Engineer: The target is bacterial TsaB, the tRNA (adenosine(37)-N6)-threonylcarbamoyltransferase complex dimerization subunit type 1.

Target sequence: MSTAEPLLLYIETSTEVCSVAISSSDVVLYRKIVREPKAHARIIAPMIEDLFKEVGFGIEKCDAVVVSEGPGSYTGLRVGVALAKGLCFASRKPLISVGSLDLLANLASDIVLSQKSSQEYSGVESIVPMIDARRMEVYTATYTKDAQRLTPVEALVVDENSFAVLLSKGVTLFCGDGSAKVSTIIDHPNAKFLSIDSIAEGMVKRAVTKFREGLFEDVAYFEPFYLKDFRAGVSKRGPLNMKSR

Starting minibinder sequence: MNPIQKLTTLMFEIVRSYLKKNPNATKKELKEVLESYIPDFKKEFPEISEDNIDTLIGVVIILQ

Co-folded model of the target and the binder:
Amino acid sequence: MSTAEPLLLYIETSTEVCSVAISSSDVVLYRKIVREPKAHARIIAPMIEDLFKEVGFGIEKCDAVVVSEGPGSYTGLRVGVALAKGLCFASRKPLISVGSLDLLANLASDIVLSQKSSQEYSGVESIVPMIDARRMEVYTATYTKDAQRLTPVEALVVDENSFAVLLSKGVTLFCGDGSAKVSTIIDHPNAKFLSIDSIAEGMVKRAVTKFREGLFEDVAYFEPFYLKDFRAGVSKRGPLNMKSR
Amino acid sequence: MNPIQKLTTLMFEIVRSYLKKNPNATKKELKEVLESYIPDFKKEFPEISEDNIDTLIGVVIILQ
Repeated sequence: MSTAEPLLLYIETSTEVCSVAISSSDVVLYRKIVREPKAHARIIAPMIEDLFKEVGFGIEKCDAVVVSEGPGSYTGLRVGVALAKGLCFASRKPLISVGSLDLLANLASDIVLSQKSSQEYSGVESIVPMIDARRMEVYTATYTKDAQRLTPVEALVVDENSFAVLLSKGVTLFCGDGSAKVSTIIDHPNAKFLSIDSIAEGMVKRAVTKFREGLFEDVAYFEPFYLKDFRAGVSKRGPLNMKSR
Repeated sequence: MNPIQKLTTLMFEIVRSYLKKNPNATKKELKEVLESYIPDFKKEFPEISEDNIDTLIGVVIILQ
């Protein structure tokens, strides 16, 4: 029982970027990142095998498996969650989930608060991570510069007024693979844009907290947070099984 | 057990049986054995996508 410094395996497949990592507590030991469209199912298990070879131990030494729950790519999420559930089932390790926007917010927050970038991003008051949801839609939520979530996760059709109130109040940092849509329609002196990928180490802070608090998912019943795909072709009532997470 | 758990269990049984007869089998060989059963997996578990079958084969190989 290594609760003082948990060894955690991370799986992020919510976007085109396939990312895996292992941490000891909040220190990333090794990571693998591949950007290869339509390849997640084929490449993710080999990536994890390589990761375990590099660290010199297998999943039996890990204390939990951490998976990005979404929202994001429907097919990517199915692959990553199925892998995580299979690993947890077979190894009897607990499952932890982290929101895909939470992980992006944490990555952006680390950049905003870092000494090397602090002058460039001085004055940032809000972080708005965005994941592409096709057309002019994004998955998004608003966060403090310390990555504390202020709004529920939503699928938002973006227009020039979507963030007007937020931008009137202070400097806002848009990030993630969905933020390109915002950059084409918002021209405001308080709007800043950061190009970052959804990579597994963005989950570390929240996952370590959840591990220490014993906040585990039920491996048998856990499902990705499918915010959009269920309703896009069938219903406007919104997601039947999607819940705030 | 849900379908993913049932299929994962079946894959472990196939690997265990194969290793009993072929104790020096490599991970590559074990993967090829499981892949030869993909048509049977699709027939028995039609609700599981081909991508997820490939992912579960990977889970079993990781644990060898």

Analyst: Every structure and outcome discussed here comes from computed predictions rather than from measurement.

Engineer: The first trial is T8F/V59D, in the binder's first and third helices. How does it fare?

Analyst: Predicted binding is reduced, so the starting design remains the incumbent. Neither design can be placed reliably on the target, which leaves no contacts to explain the drop or to assign it to either substitution.

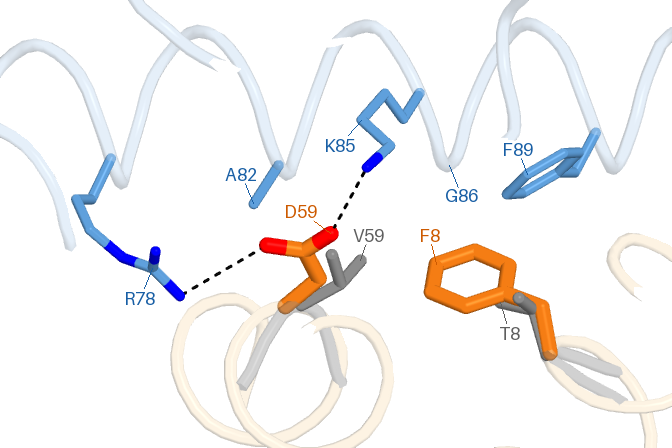
T8F/V59D with the old binder laid onto the new pose, showing old side chains in gray, new ones in orange, and target Arg78, Ala82, Lys85, Gly86 and Phe89 in blue. Only one of the repeated predictions is pictured each time, with dashes for its possible hydrogen bonds; the description keeps to bonds found in a majority of the models.

Engineer: What about D54I, in the third helix?

Analyst: It is predicted to boost binding. The binder now takes up a credible position, with its Ile54 resting against target Ala41 and Arg42. A branched hydrocarbon plausibly suits the alanine methyl group and the nonpolar stretch of the arginine better than aspartate does, though there is no reliable earlier pose for comparison. D54I is carried forward.

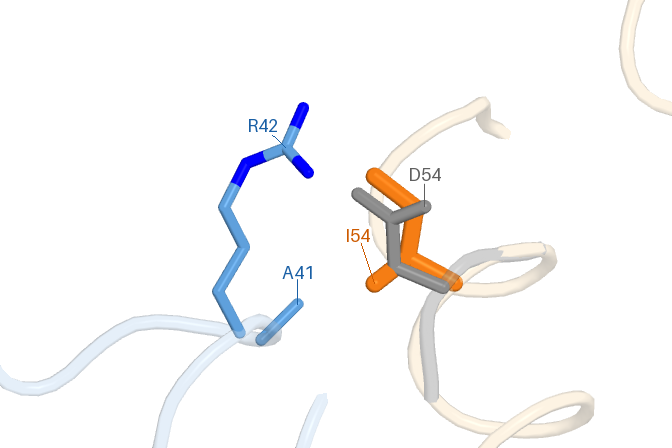
D54I beside target Ala41 and Arg42.

Engineer: How does N52E, in the same helix, compare with that incumbent?

Analyst: Predicted affinity is much higher. Binder Asn52 touches target Ala82, while Glu52 keeps that contact, lies along target Arg78 and forms a salt bridge with it. The added reach and negative charge probably account for the gain. Elsewhere, binder Glu47 gains a backbone hydrogen bond to that arginine, and binder Met1 and Thr8 replace Asn2 and Ile4 against target Phe89. The incumbent is now N52E/D54I.

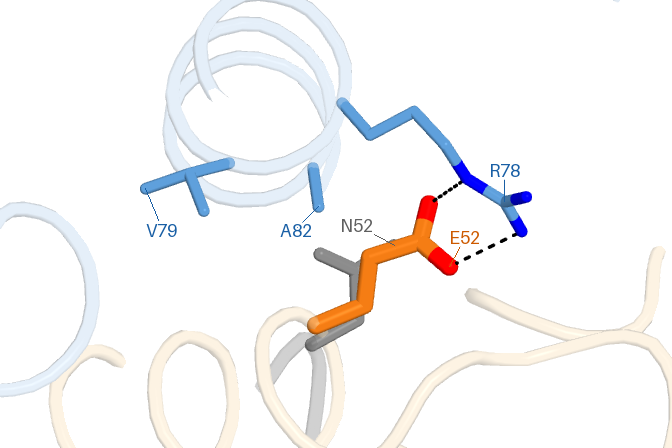
N52E with target Arg78, Val79 and Ala82.

Engineer: What happens with F12Q/V59I, in the first and third helices?

Analyst: Predicted binding is sharply reduced, and the pair is dropped. Binder Gln12 still meets target Ala90, but offers a polar amide in place of an aromatic ring. At binder position 59, isoleucine keeps valine's contacts with target Leu83 and Leu87 and trades Gly86 for Ala45. Binder Ile62 also loses target Leu87. Poorer nonpolar cover of Ala90 or crowding by the isoleucine could be responsible, but this trial cannot separate them.

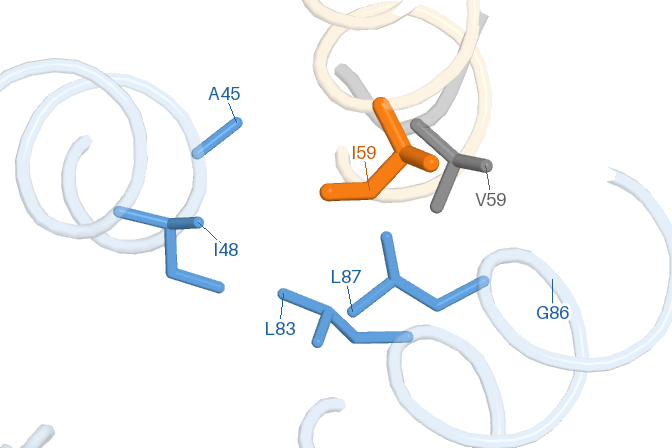
V59I among target Ala45, Ile48, Leu83, Gly86 and Leu87.

Engineer: And F12Y on its own?

Analyst: That is predicted to diminish binding, so the binder keeps Phe12. Either ring touches target Ala90, but with tyrosine, binder Met1 and Thr8 give way to Ile4 at target Phe89, and binder Leu63 takes over from Ile62 at target Leu87. The hydroxyl may be unwelcome on this nonpolar patch, a reading that also fits the glutamine variant.

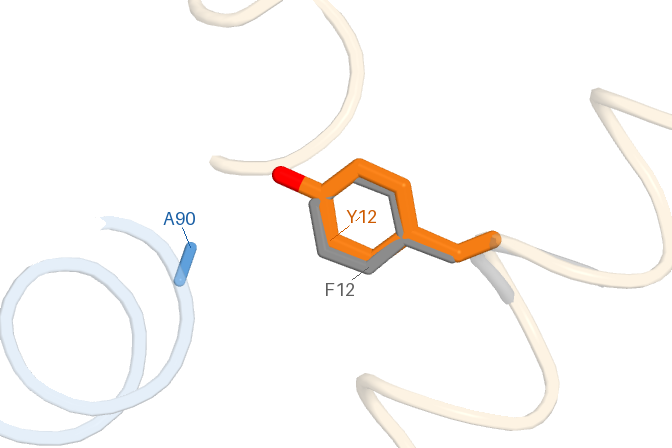
F12Y next to target Ala90.

Engineer: Staying in the first helix, what does Q5V/T9L do?

Analyst: Predicted affinity is much lower, and the incumbent stands. Binder Val5 contacts target Phe89 as Gln5 does, and Leu9 settles against that ring where Thr9 only grazes it. However, binder Met1 loses Phe89 and binder Ile4 loses target Ala82. The more hydrophobic pair may disturb how the start of the helix sits, although neither substitution is isolated.

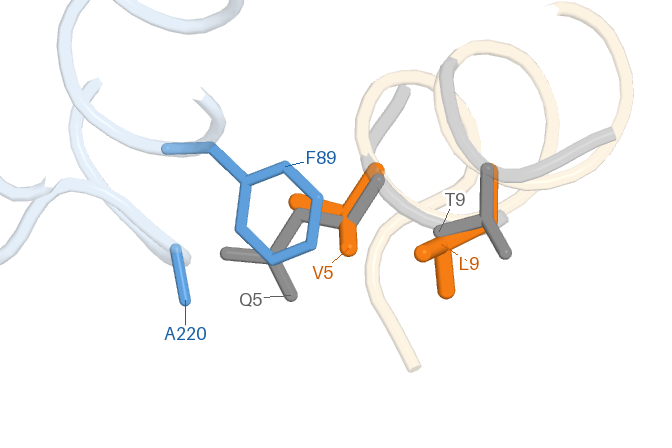
Q5V/T9L with target Phe89 and Ala220.

Engineer: What is the result of N2L, in the binder's opening loop?

Analyst: Predicted binding is essentially unchanged, and Asn2 stays. That asparagine hydrogen-bonds to the backbone of target Ala220, whereas leucine has no polar side-chain group and finds no lasting contact. Binder Met1 also leaves target Phe89, while binder Leu63 gains target Ile59. Either the hydrogen bond contributes little or the new contact offsets its loss.

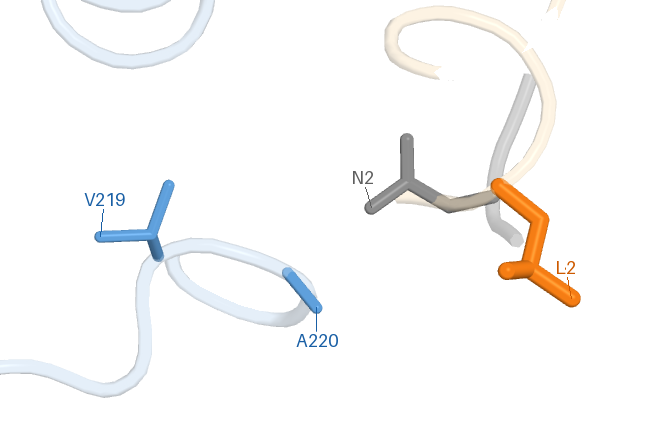
N2L near target Val219 and Ala220.

Engineer: And E47D, in the loop before the third helix?

Analyst: Predicted affinity is about level, so the binder retains Glu47. Both residues make the backbone hydrogen bond to target Arg78. An interaction through the main chain would be expected to tolerate a shorter side chain of the same charge.

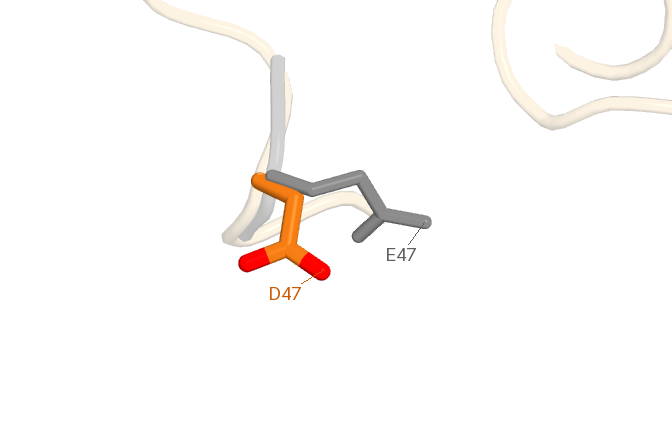
E47D, with no target residue close enough to be drawn.

Engineer: What does the same shortening do in the third helix, as E52D?

Analyst: It is predicted to diminish binding greatly. Binder Asp52 still forms the salt bridge with target Arg78, but loses glutamate's close fit against Arg78 and Ala82. Binder Thr55 picks up Ala82, yet binder Met1, Asn2 and Ile4 lose their respective contacts with target Phe89, Ala220 and Ala82. Charge alone appears insufficient here, and Glu52 is kept.

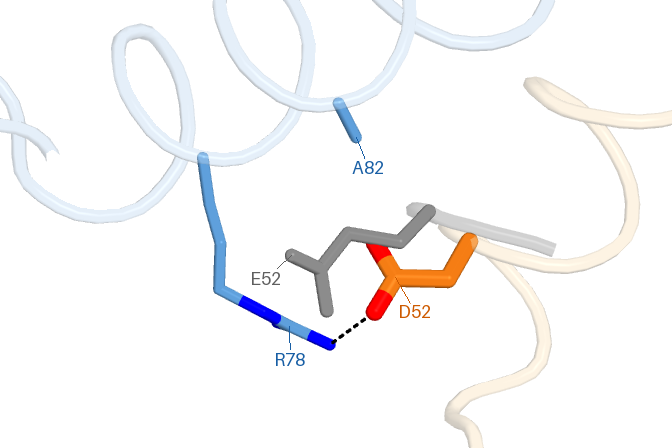
E52D beside target Arg78 and Ala82.

Engineer: How about E52M?

Analyst: Predicted binding is strongly reduced. Binder Met52 lies against target Arg78 and Ala82, but being neutral it cannot form the salt bridge. The same contacts near the binder's amino terminus disappear as with aspartate. Taken with asparagine, these variants suggest that the position needs length and negative charge together. Glutamate supplies both and remains in the incumbent.

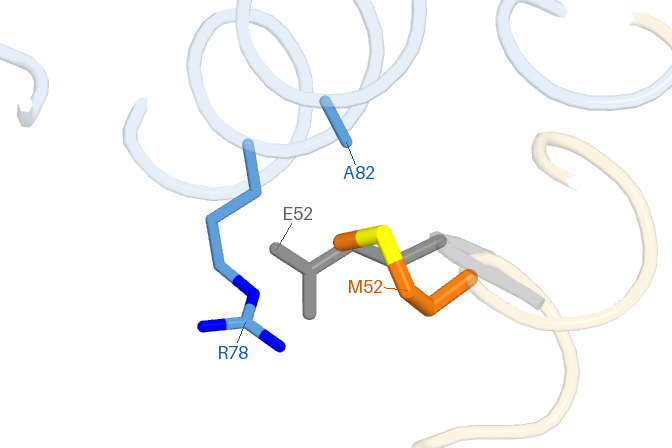
E52M beside target Arg78 and Ala82.

Engineer: Further along that helix, what comes of V59M?

Analyst: Predicted binding is more or less unchanged, and the binder keeps Val59. Methionine covers the same target residues, Leu83, Gly86 and Leu87. Nearby, binder Leu63 moves from target Ala90 to Leu87, which binder Ile62 gives up. This nonpolar site seems able to accommodate a longer, flexible side chain without rewarding it.

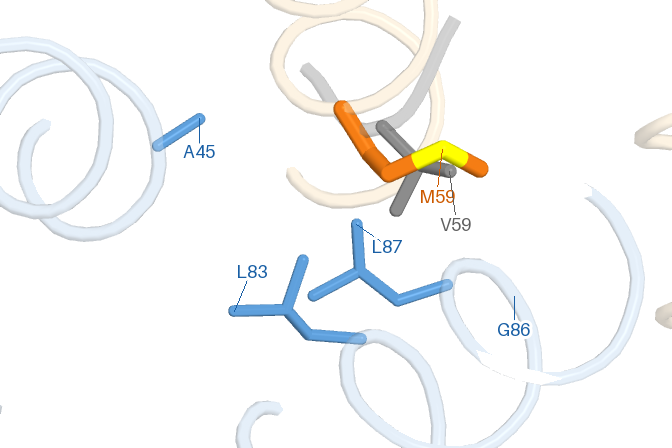
V59M among target Ala45, Leu83, Gly86 and Leu87.

Engineer: What about I61R/L63A, near the end of the third helix?

Analyst: Predicted affinity is lower, so neither substitution is kept. Binder Ile61 only brushes target Glu49, whereas Arg61 lies against it and forms a salt bridge. Meanwhile, binder Leu63 rests on target Ala90, but the smaller Ala63 scarcely reaches target Ala90 or Ile59. Binder Met1 and Thr8 also lose target Phe89. The missing nonpolar bulk may outweigh the new charge pair, but the individual effects are unknown.

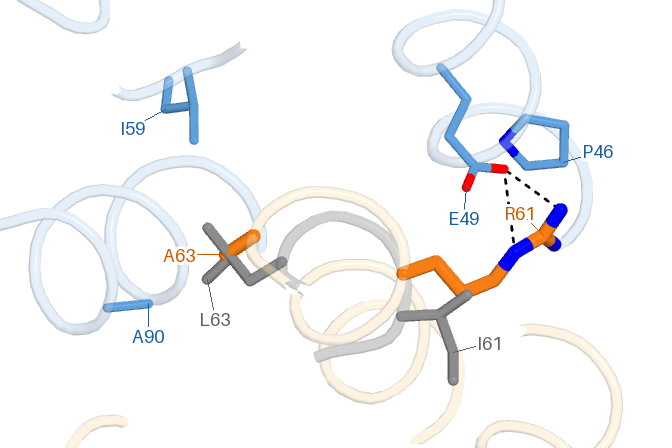
I61R/L63A with target Pro46, Glu49, Ile59 and Ala90.

Engineer: How does N2S/L63F do, with a substitution at each end of the binder?

Analyst: Predicted binding is improved. Binder Ser2 preserves the hydrogen bond to the backbone of target Ala220 and also nestles against Ala220 and Tyr221. Binder Phe63 keeps leucine's contact with target Ala90 and spreads onto target Ile59, Leu87 and Ser91. Elsewhere, binder Gln5 gains Ala220 and binder Ile62 loses Leu87. A small polar residue plausibly fits closer to the target loop, and a broad ring covers more of a mostly nonpolar patch, but neither can take sole credit. Both join the incumbent.

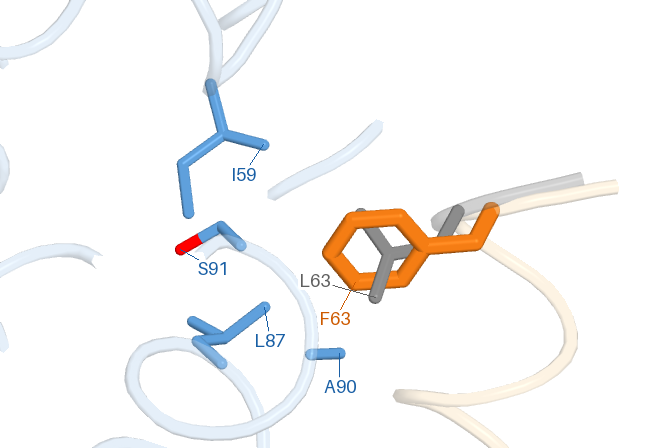
L63F with target Ile59, Leu87, Ala90 and Ser91.

Engineer: Against that incumbent, what does Q5E/T9S do in the first helix?

Analyst: Predicted affinity is about the same, and the pair is not carried forward. Binder Glu5 touches target Phe89 and Ala220 just as Gln5 does, perhaps because their shapes are similar. Binder Ser9 meets Phe89 more fully than Thr9, while binder Ser2 loses target Tyr221. These modest polar exchanges appear to be tolerated together.

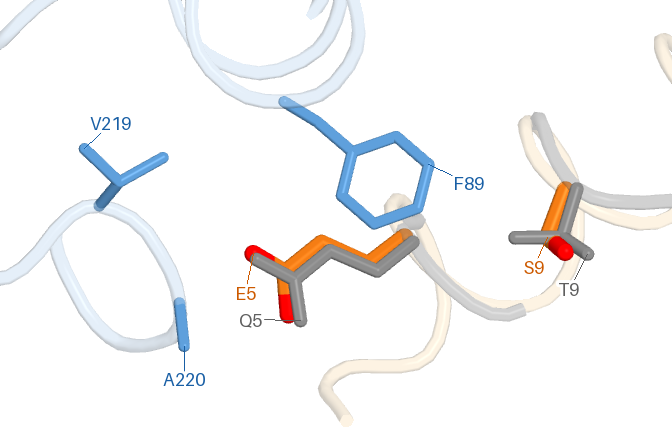
Q5E/T9S near target Phe89, Val219 and Ala220.

Engineer: And S49E/T55Y, in the third helix and the loop leading into it?

Analyst: Predicted binding is greatly reduced, and the incumbent holds. In the incumbent, binder Ser49 skims target Arg78 and binder Thr55 sits against target Leu83. The variant has no dependable placement, so its contacts cannot explain the result. Tyrosine might be too bulky for the space threonine occupies, but the glutamate could also contribute.

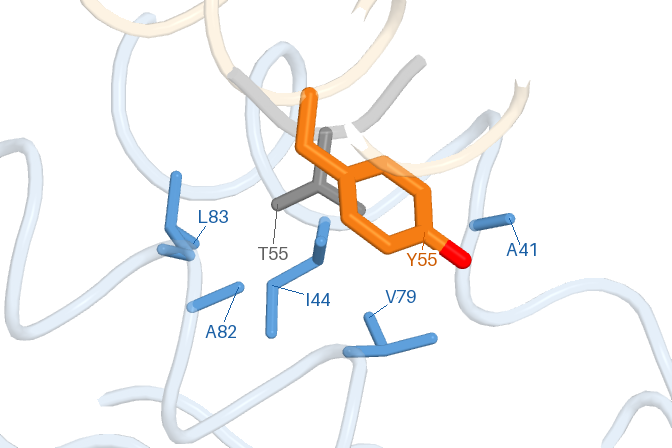
T55Y with target Ala41, Ile44, Val79, Ala82 and Leu83.

Engineer: Which design comes out best overall?

Analyst: The one carrying N2S/N52E/D54I/L63F. Its predicted affinity is much higher than that of the start, and its interface is modelled with confidence.

Final sequence: MSPIQKLTTLMFEIVRSYLKKNPNATKKELKEVLESYIPDFKKEFPEISEDEIITLIGVVIIFQ

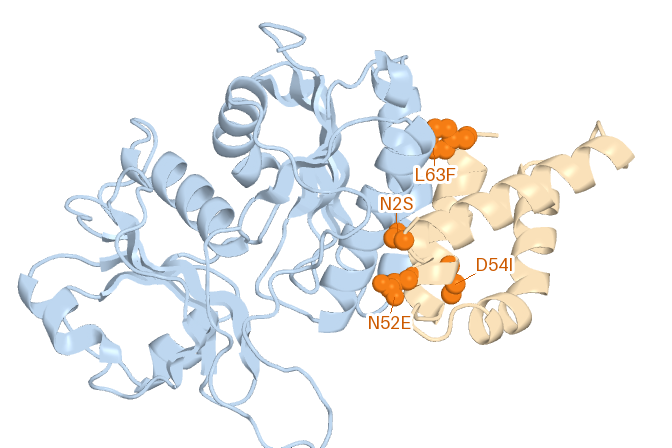
The whole final complex, with the target in pale blue, the binder in pale orange and the side chains that differ from the start as orange spheres.

Engineer: What does this target want from a binder?

Analyst: The predictions favor a third helix that lays nonpolar side chains across the target's helices, together with a well-placed acid. The clearest preference is for glutamate at binder position 52, long enough to lie against target Arg78 and Ala82 and charged to pair with the arginine. Binder Ile54 is favored against target Ala41 and Arg42, and either valine or methionine at binder position 59 suits target Leu83, Gly86 and Leu87. In the best model, binder Ile62 extends this surface to target Ala45, Ile48 and Glu49, and binder Lys27 forms a salt bridge with Glu49, though neither position is varied.

As a pair, an aromatic ring at binder position 63 and a small hydrogen-bonding residue at position 2 are also favored. The ring covers the patch around target Leu87 and Ala90, and the small residue meets the target loop at Ala220. The binder's first helix lies over target Phe89 and Ala90, with phenylalanine preferred at position 12.

The predictions argue against shortening or neutralizing binder Glu52, and against adding polarity at binder position 12. With less certainty, because the substitutions come in pairs, they also disfavor a binder with a charge at 59, a bulky ring at 55, a very small side chain at 63, or hydrophobic replacements at both 5 and 9.